A minibinder against an AsnC/Lrp ligand binding domain

The target is a protein containing the ligand binding domain of an AsnC/Lrp transcription regulator: MRSDKRGLGAASKRKFGSSLKYRSNKGRIAKELKISPTTLYNKVKKLEKSGVLKGYIPLIDTESVGYNLMAIISLRVRQEKDIEVQKAIAKFPQVGAVYEVTGDWDLILVCYFKGRDDLANFLKKELPLTNIERAMTHLVLNVVKEEKRIPV

The starting binder has 66 residues: MSLKEQLEEKKKEIQEAKEKGEIITKPISFKLKNGVTVEFQPPKSGKNAEIFQAIALSILAILADD

Structure prediction before any mutation:
């Protein structure tokens, strides 16, 4: 299924799109935290002004928008400017997370693909442009839990 | 070894293991023209082996297609 432009339209992004949808939950969040909506608003604004709260993203069901293949990809990079490799990898739209790790691998990627062609083209054409040596792919058969929380 | 030769070797290996009732547990490796090695980690048990093999072979076929 193609993504719905209504949820990602320019007007939604400018004035009320994803932020309005998430801000409409302020009453529920304030209730769960046992504070007034006004107090929650002020605390959120304080976090925004300090830079602790850097923004908002929607929580999306990736399969529902056509990302039907998830993979965990471990990378070994060639022994040169690793920061440039990390920057290049972080720009790919299929890559949702990049972790620099200890052990025999240098980077661990959490990736979401539109299908087998997307994954294959990523491995064959896109990822090799980032000066990597080796990629180990773990196909994700089932997501048992995946959770992101706004830090407080 | 060419990408198509690597693909046929992996297909043969998987078919031979299937005929013996065995599962492949070592990584399936594919070396691209630019020297990059891509690997796929199979499951440790036979429970998911057929699903993994179908997906992995499909991806490898796309990788081997010029």
């Amino acid at each position: 299924m193609r993504s719905d432009k209504r949820g990602l339209g320019a007007a939604s992004k400018r004035k009320f799109g994803s932020s309005l949808k998430y801000r409409s939950n302020k009453g529920r969040i304030a209730k769960e935290l046992k504070i007034s909506p006004t107090t929650l608003y002020n605390k959120v604004k304080k976090l925004e002004k300090s830079g602790v709260l850097k923004g908002y993203i929607p929580l999306i069901d990736t399969e529902s928008v056509g990302y039907n293949l998830m993979a965990i990809i471990s990378l070994r990079v060639r022994q040169e400017k690793d920061i440039e490799v990390q920057k290049a990898i972080a720009k790919f739209p299929q890559v949702g997370a990049v972790y620099e790790v200890t052990g025999d691998w240098d980077l661990i990627l959490v990736c979401y693909f539109k299908g087998r062609d997307d994954l294959a083209n990523f491995l064959k054409k896109e990822l090799p442009l980032t000066n990597i040596e080796r990629a180990m792919t773990h196909l994700v058969l089932n997501v048992v839990k995946e959770e992101k929380r706004i830090p407080v | 070894m060419s990408l198509k030769e690597q693909l046929e070797e992996k297909k043969k290996e998987i078919q031979e293991a299937k005929e013996k009732g065995e599962i492949i547990t070592k990584p399936i490796s594919f070396k691209l023209k630019n020297g990059v090695t891509v690997e796929f980690q199979p499951p440790k048990s036979g429970k998911n082996a057929e699903i993994f093999q179908a997906i992995a072979l499909s991806i490898l076929a796309i990788l081997a297609d010029d």

Residues numbered above 66 belong to the target, the rest to the binder. The binder's second strand pairs with the target strand from Glu133 to Thr137, while its second helix lies against the target helix from Arg116 to Lys124 and reaches Leu139 and Leu141. All structures and binding effects here are predictions, which experiments might not bear out.

In the modelled complex, the Q53A, S58D, I62Q variant binds more favorably than the starting design. On the second helix, Asp58 adds a salt bridge to the packing that serine made against Arg116. Gln62 gives up isoleucine's contact with Arg116 but hydrogen bonds to Asp117 and, through backbone, to Lys124. Position 53 stays off the target. Polar partners probably suit this charged patch, and all three replacements enter the template, the best design so far.

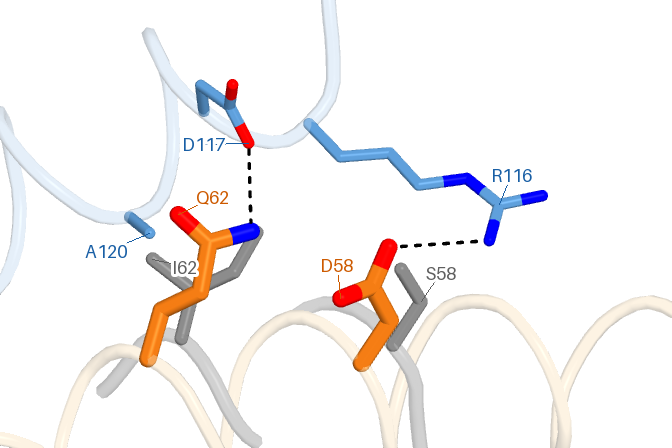
I62Q and S58D beside Arg116, Asp117 and Ala120, with old side chains gray, new ones orange and target residues blue. Dashes in these pictures mark polar contacts in a single prediction; the discussion ignores those that don't recur across predictions.

The G35I, V36A, E39W variant is predicted to be a much weaker binder than the template. No reliable complex emerges, so any explanation rests on the old contacts. In the pairing strand, alanine offers Ile132 less surface than Val36 does, and tryptophan cannot reproduce Glu39's salt bridge with Arg134.

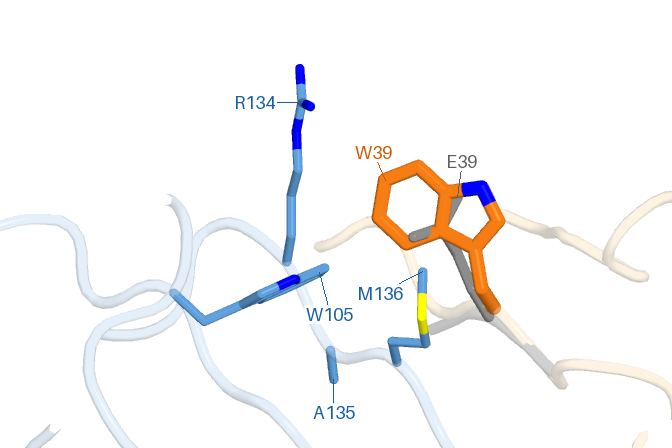
E39W with target Trp105, Arg134, Ala135 and Met136.

Computed affinity following L32F, N34D and I59T turns out far lower, with no dependable docking. Leu32 and Asn34 only graze the target, but Ile59 rests on Leu119 and Ala120, where a smaller, polar threonine is plausibly a poor fit.

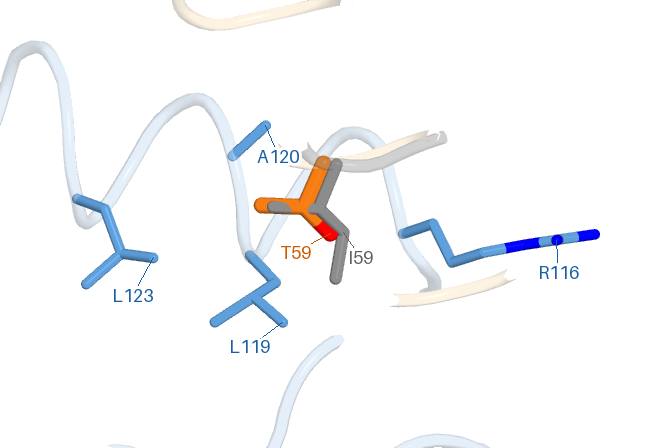
I59T with target Arg116, Leu119, Ala120 and Leu123.

With V38F, F40L and I55Y, predicted recognition of the target is much poorer. Phe38 newly reaches Thr137 and Tyr55 reaches Leu69, while Leu40 trades phenylalanine's contact with Leu123 for Leu139. Pro27 loses Met136 and Phe52 loses Leu139, suggesting that the redistributed bulk unsettles neighboring packing.

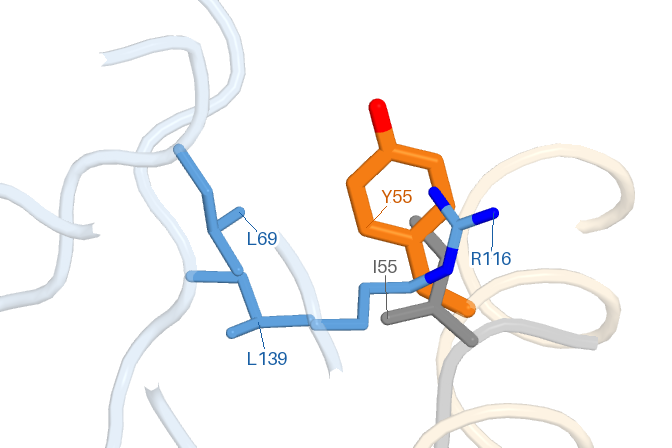
I55Y with target Leu69, Arg116 and Leu139.

The Q41F, F52S, Q62W variant is likely to bind far less avidly than the template, and its placement is uncertain. The replacements remove the glutamine lying against His138, the ring covering Leu139 and the amide bonded to Asp117. Any could matter.

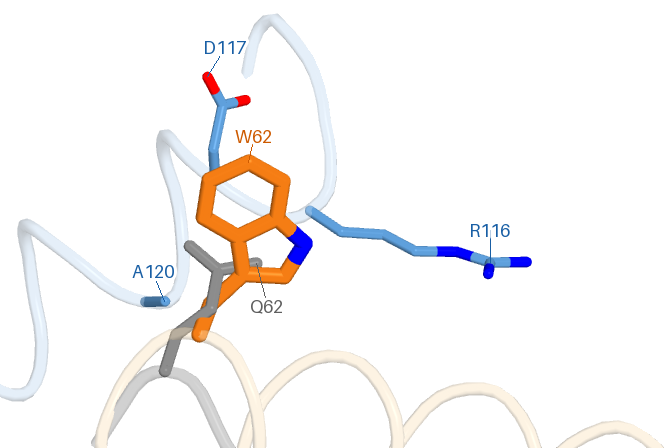
Q62W with target Arg116, Asp117 and Ala120.

In the modelled complex, the V36I, Q41F variant binds much less favorably. Again no convincing arrangement appears. Both positions lie on the pairing strand, facing Ile132 and His138 respectively. The recurrence of Q41F makes it suspect, though the extra carbon at 36 may also contribute.

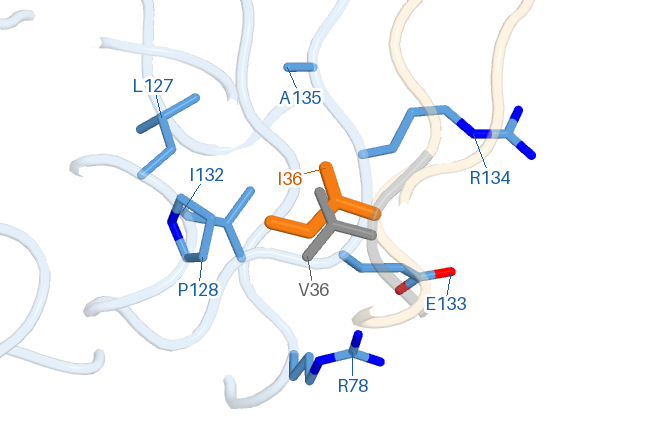
V36I with target Arg78, Pro128, Ile132 and their neighbors.

The A54P, L63I variant is predicted to be a stronger binder than the template. Ile63 keeps leucine's contacts with Ala120, Leu123 and Lys124 and adds a backbone hydrogen bond to Lys124. Phe40 gains Leu139 and Ile59 regains its starting contact with Arg116, although Gln62 loses its hydrogen bonds. Pro54, like alanine, only brushes Arg116. Proline usually strains a helix, so a subtle repositioning is conceivable, but the contacts do not settle the cause. Both replacements carry forward.

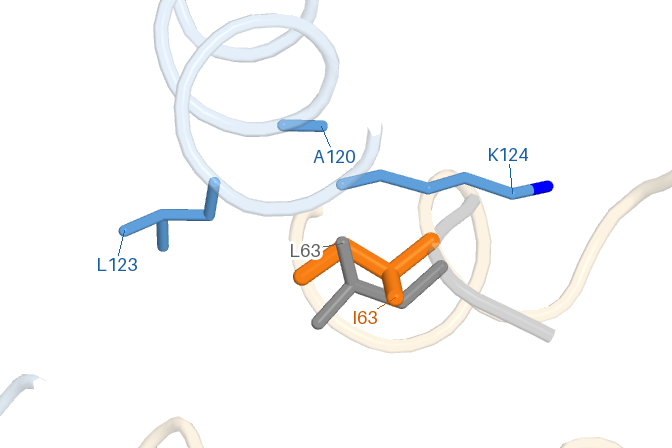
L63I with target Ala120, Leu123 and Lys124.

Computed affinity following V36I, V38Q and P54A turns out far lower. Ile36 extends valine's packing from Ile132 to Pro128, and Gln38 hydrogen bonds to the backbone of Leu123, which valine hardly reaches. Ala54 remains peripheral, and Phe40 loses Leu139. These modest shifts explain little of so large a drop.

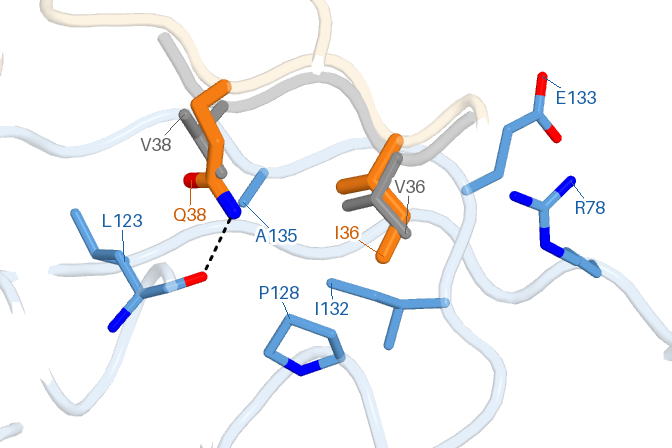
V36I and V38Q with target Leu123, Pro128, Ile132 and Ala135.

With I59F and D66Q, predicted recognition is much poorer, and the binder finds no trustworthy position. Phenylalanine may be too large for isoleucine's place against Arg116, Leu119 and Ala120, while neutral Gln66 forfeits the terminal aspartate's salt bridge to Lys124.

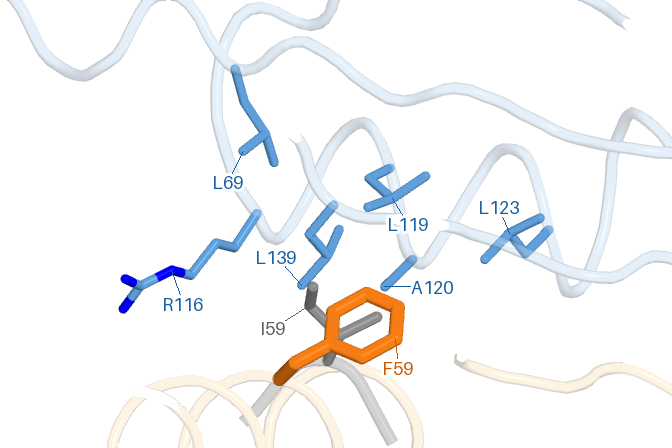
I59F with target Arg116, Leu119, Ala120 and Leu123.

The V36A, F40H, D58E variant is likely to bind far less avidly. Ala36 nearly loses Ile132, and His40 keeps Thr137 but lets go of Leu123 and Leu139. Glu58 preserves the Arg116 salt bridge while approaching the like charge of Asp117. Lost hydrophobic packing seems the likeliest cost.

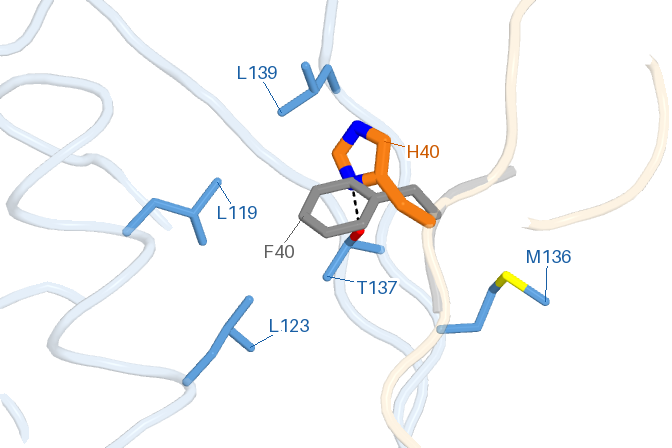
F40H with target Leu123, Thr137 and Leu139.

In the modelled complex, the L3Q, V38Q, I63L variant binds more favorably than the template. Gln38 again packs against Leu123 and bonds to its backbone. The restored Leu63 holds Leu123 and Lys124 but loses Ala120 and the backbone bond, while Gln62 recovers its hydrogen bonds and Asp58 edges toward Asp117. Position 3, on the first helix, makes no lasting contact. All three replacements join the template. Since V38Q also appears in an earlier losing variant, its value may depend on its companions, here Val36 and Pro54.

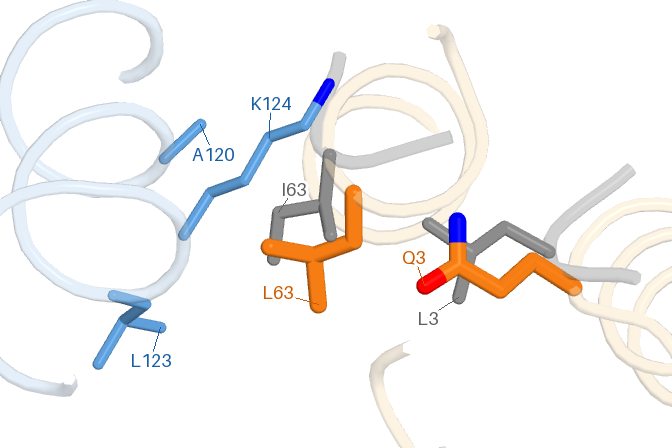
I63L and L3Q, shown with target Ala120, Leu123 and Lys124.

The V36R, Q62F, D65S variant is predicted to be a much weaker binder. Arg36 hydrogen bonds to the backbone of Leu123, Leu127, Pro128 and Ile132, but Gln38 loses its own bond to Leu123. Phe62 cannot hydrogen bond to Asp117, and Ser65 keeps aspartate's backbone bond to Lys124. Arginine's new bonds may not repay the cost of confining a charge where valine sat.

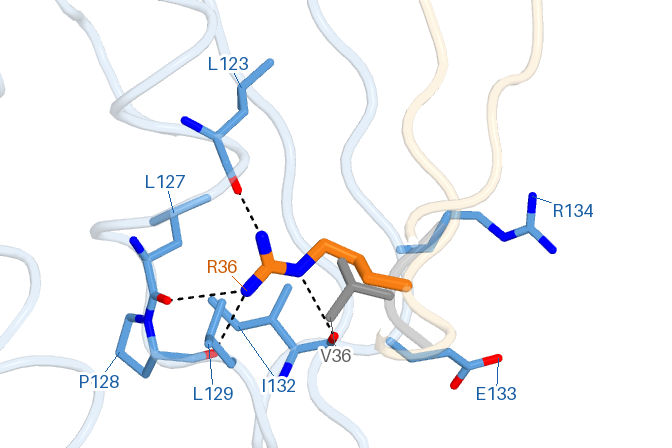
V36R with target Leu123, Leu127, Pro128 and Ile132.

Computed affinity following L32E, Q38D and F40Y turns out far lower, without a credible complex. All three positions lie near Leu123, so the replacements would bring two carboxylates and a hydroxyl toward a hydrophobic side chain. Aspartate also lacks the amide with which Gln38 can donate a hydrogen bond.

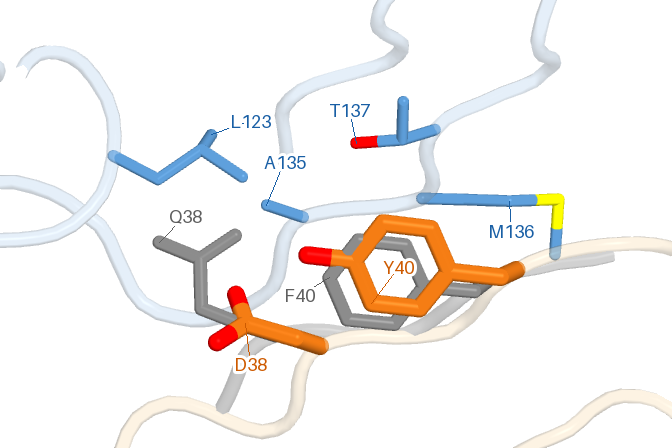
F40Y and Q38D with target Leu123, Ala135, Met136 and Thr137.

With Q38A and F40W, predicted recognition is much poorer. Ala38 loses both the packing and the hydrogen bond at Leu123. Trp40 keeps phenylalanine's contacts and adds Leu119, but Val36 slips off Pro128. The larger ring apparently fails to compensate, and may itself be awkward.

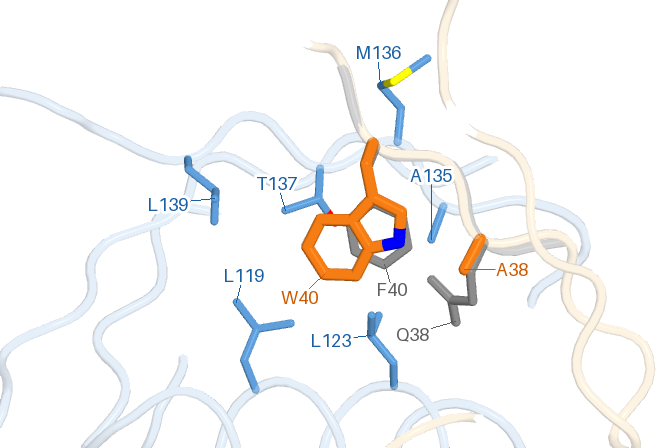
F40W and Q38A with target Leu119, Leu123, Ala135 and Thr137.

The Q38I, D58T, I59L variant is likely to bind far less avidly. Ile38 touches Leu123 without the hydrogen bond, and Thr58 has a hydrogen bond to Arg116 in place of the salt bridge. Leu59 keeps isoleucine's contacts and adds Arg116. The weakened polar interactions probably outweigh any relief from repulsion near Asp117.

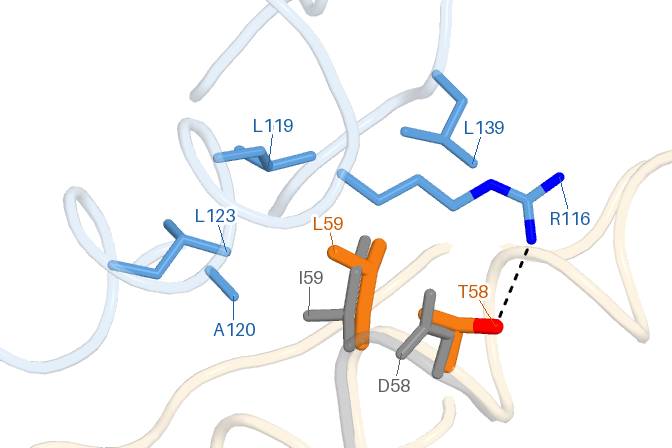
I59L and D58T with target Arg116, Leu119 and Ala120.

In modelling, the V36K, T37Y, I55T variant binds much less favorably. Its position on the target is unresolved. Lysine puts a charge where valine meets Pro128 and Ile132, tyrosine enlarges a residue whose backbone pairs with Glu133 and Ala135, and threonine offers less hydrophobic cover for Leu139.

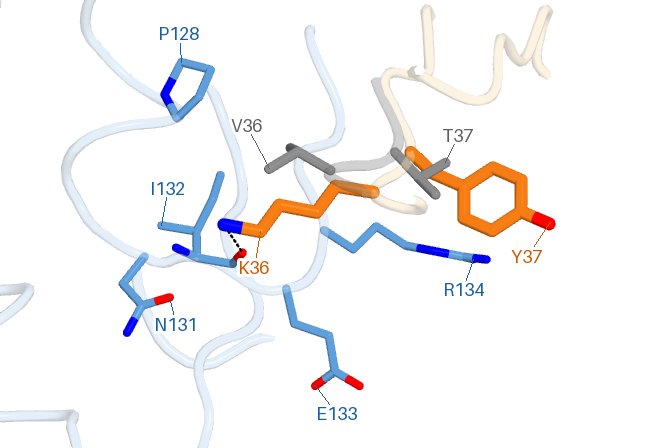
V36K and T37Y with target Pro128, Ile132, Glu133 and Arg134.

The best design carries L3Q, V38Q, Q53A, A54P, S58D and I62Q. It is predicted to bind far better than the start, with a confidently modelled interface: MSQKEQLEEKKKEIQEAKEKGEIITKPISFKLKNGVTQEFQPPKSGKNAEIFAPIALDILAQLADD

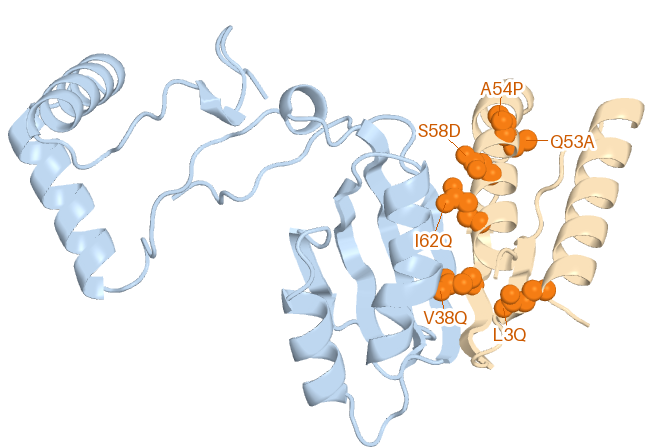
The final complex, with the target pale blue, the binder pale orange and side chains that differ from the start as orange spheres.

Because replacements always come in groups, individual preferences remain inferences. The predictions favor a binder strand paired to the target through the backbones of Thr37, Glu39 and Gln41, with Glu39 also bridging to Arg134. They favor closely fitted hydrophobic side chains: Val36 against Pro128 and Ile132, Phe40 against Leu123, Phe52 and Ile55 over Leu139, Ile59 against Leu119 and Ala120, and leucine or isoleucine at 63. Around these they favor specific polar partners, namely Asp58 for Arg116, Gln62 for Asp117 and, in the right setting, Gln38 for the Leu123 backbone. Pro54 accompanies the best designs for unclear reasons.

The changes to avoid, on these predictions, are resizing or adding polarity at 36, 40, 55 and 59, and placing aromatic rings at 41 or 62. Even variants that gain new contacts fare badly when they disturb this arrangement.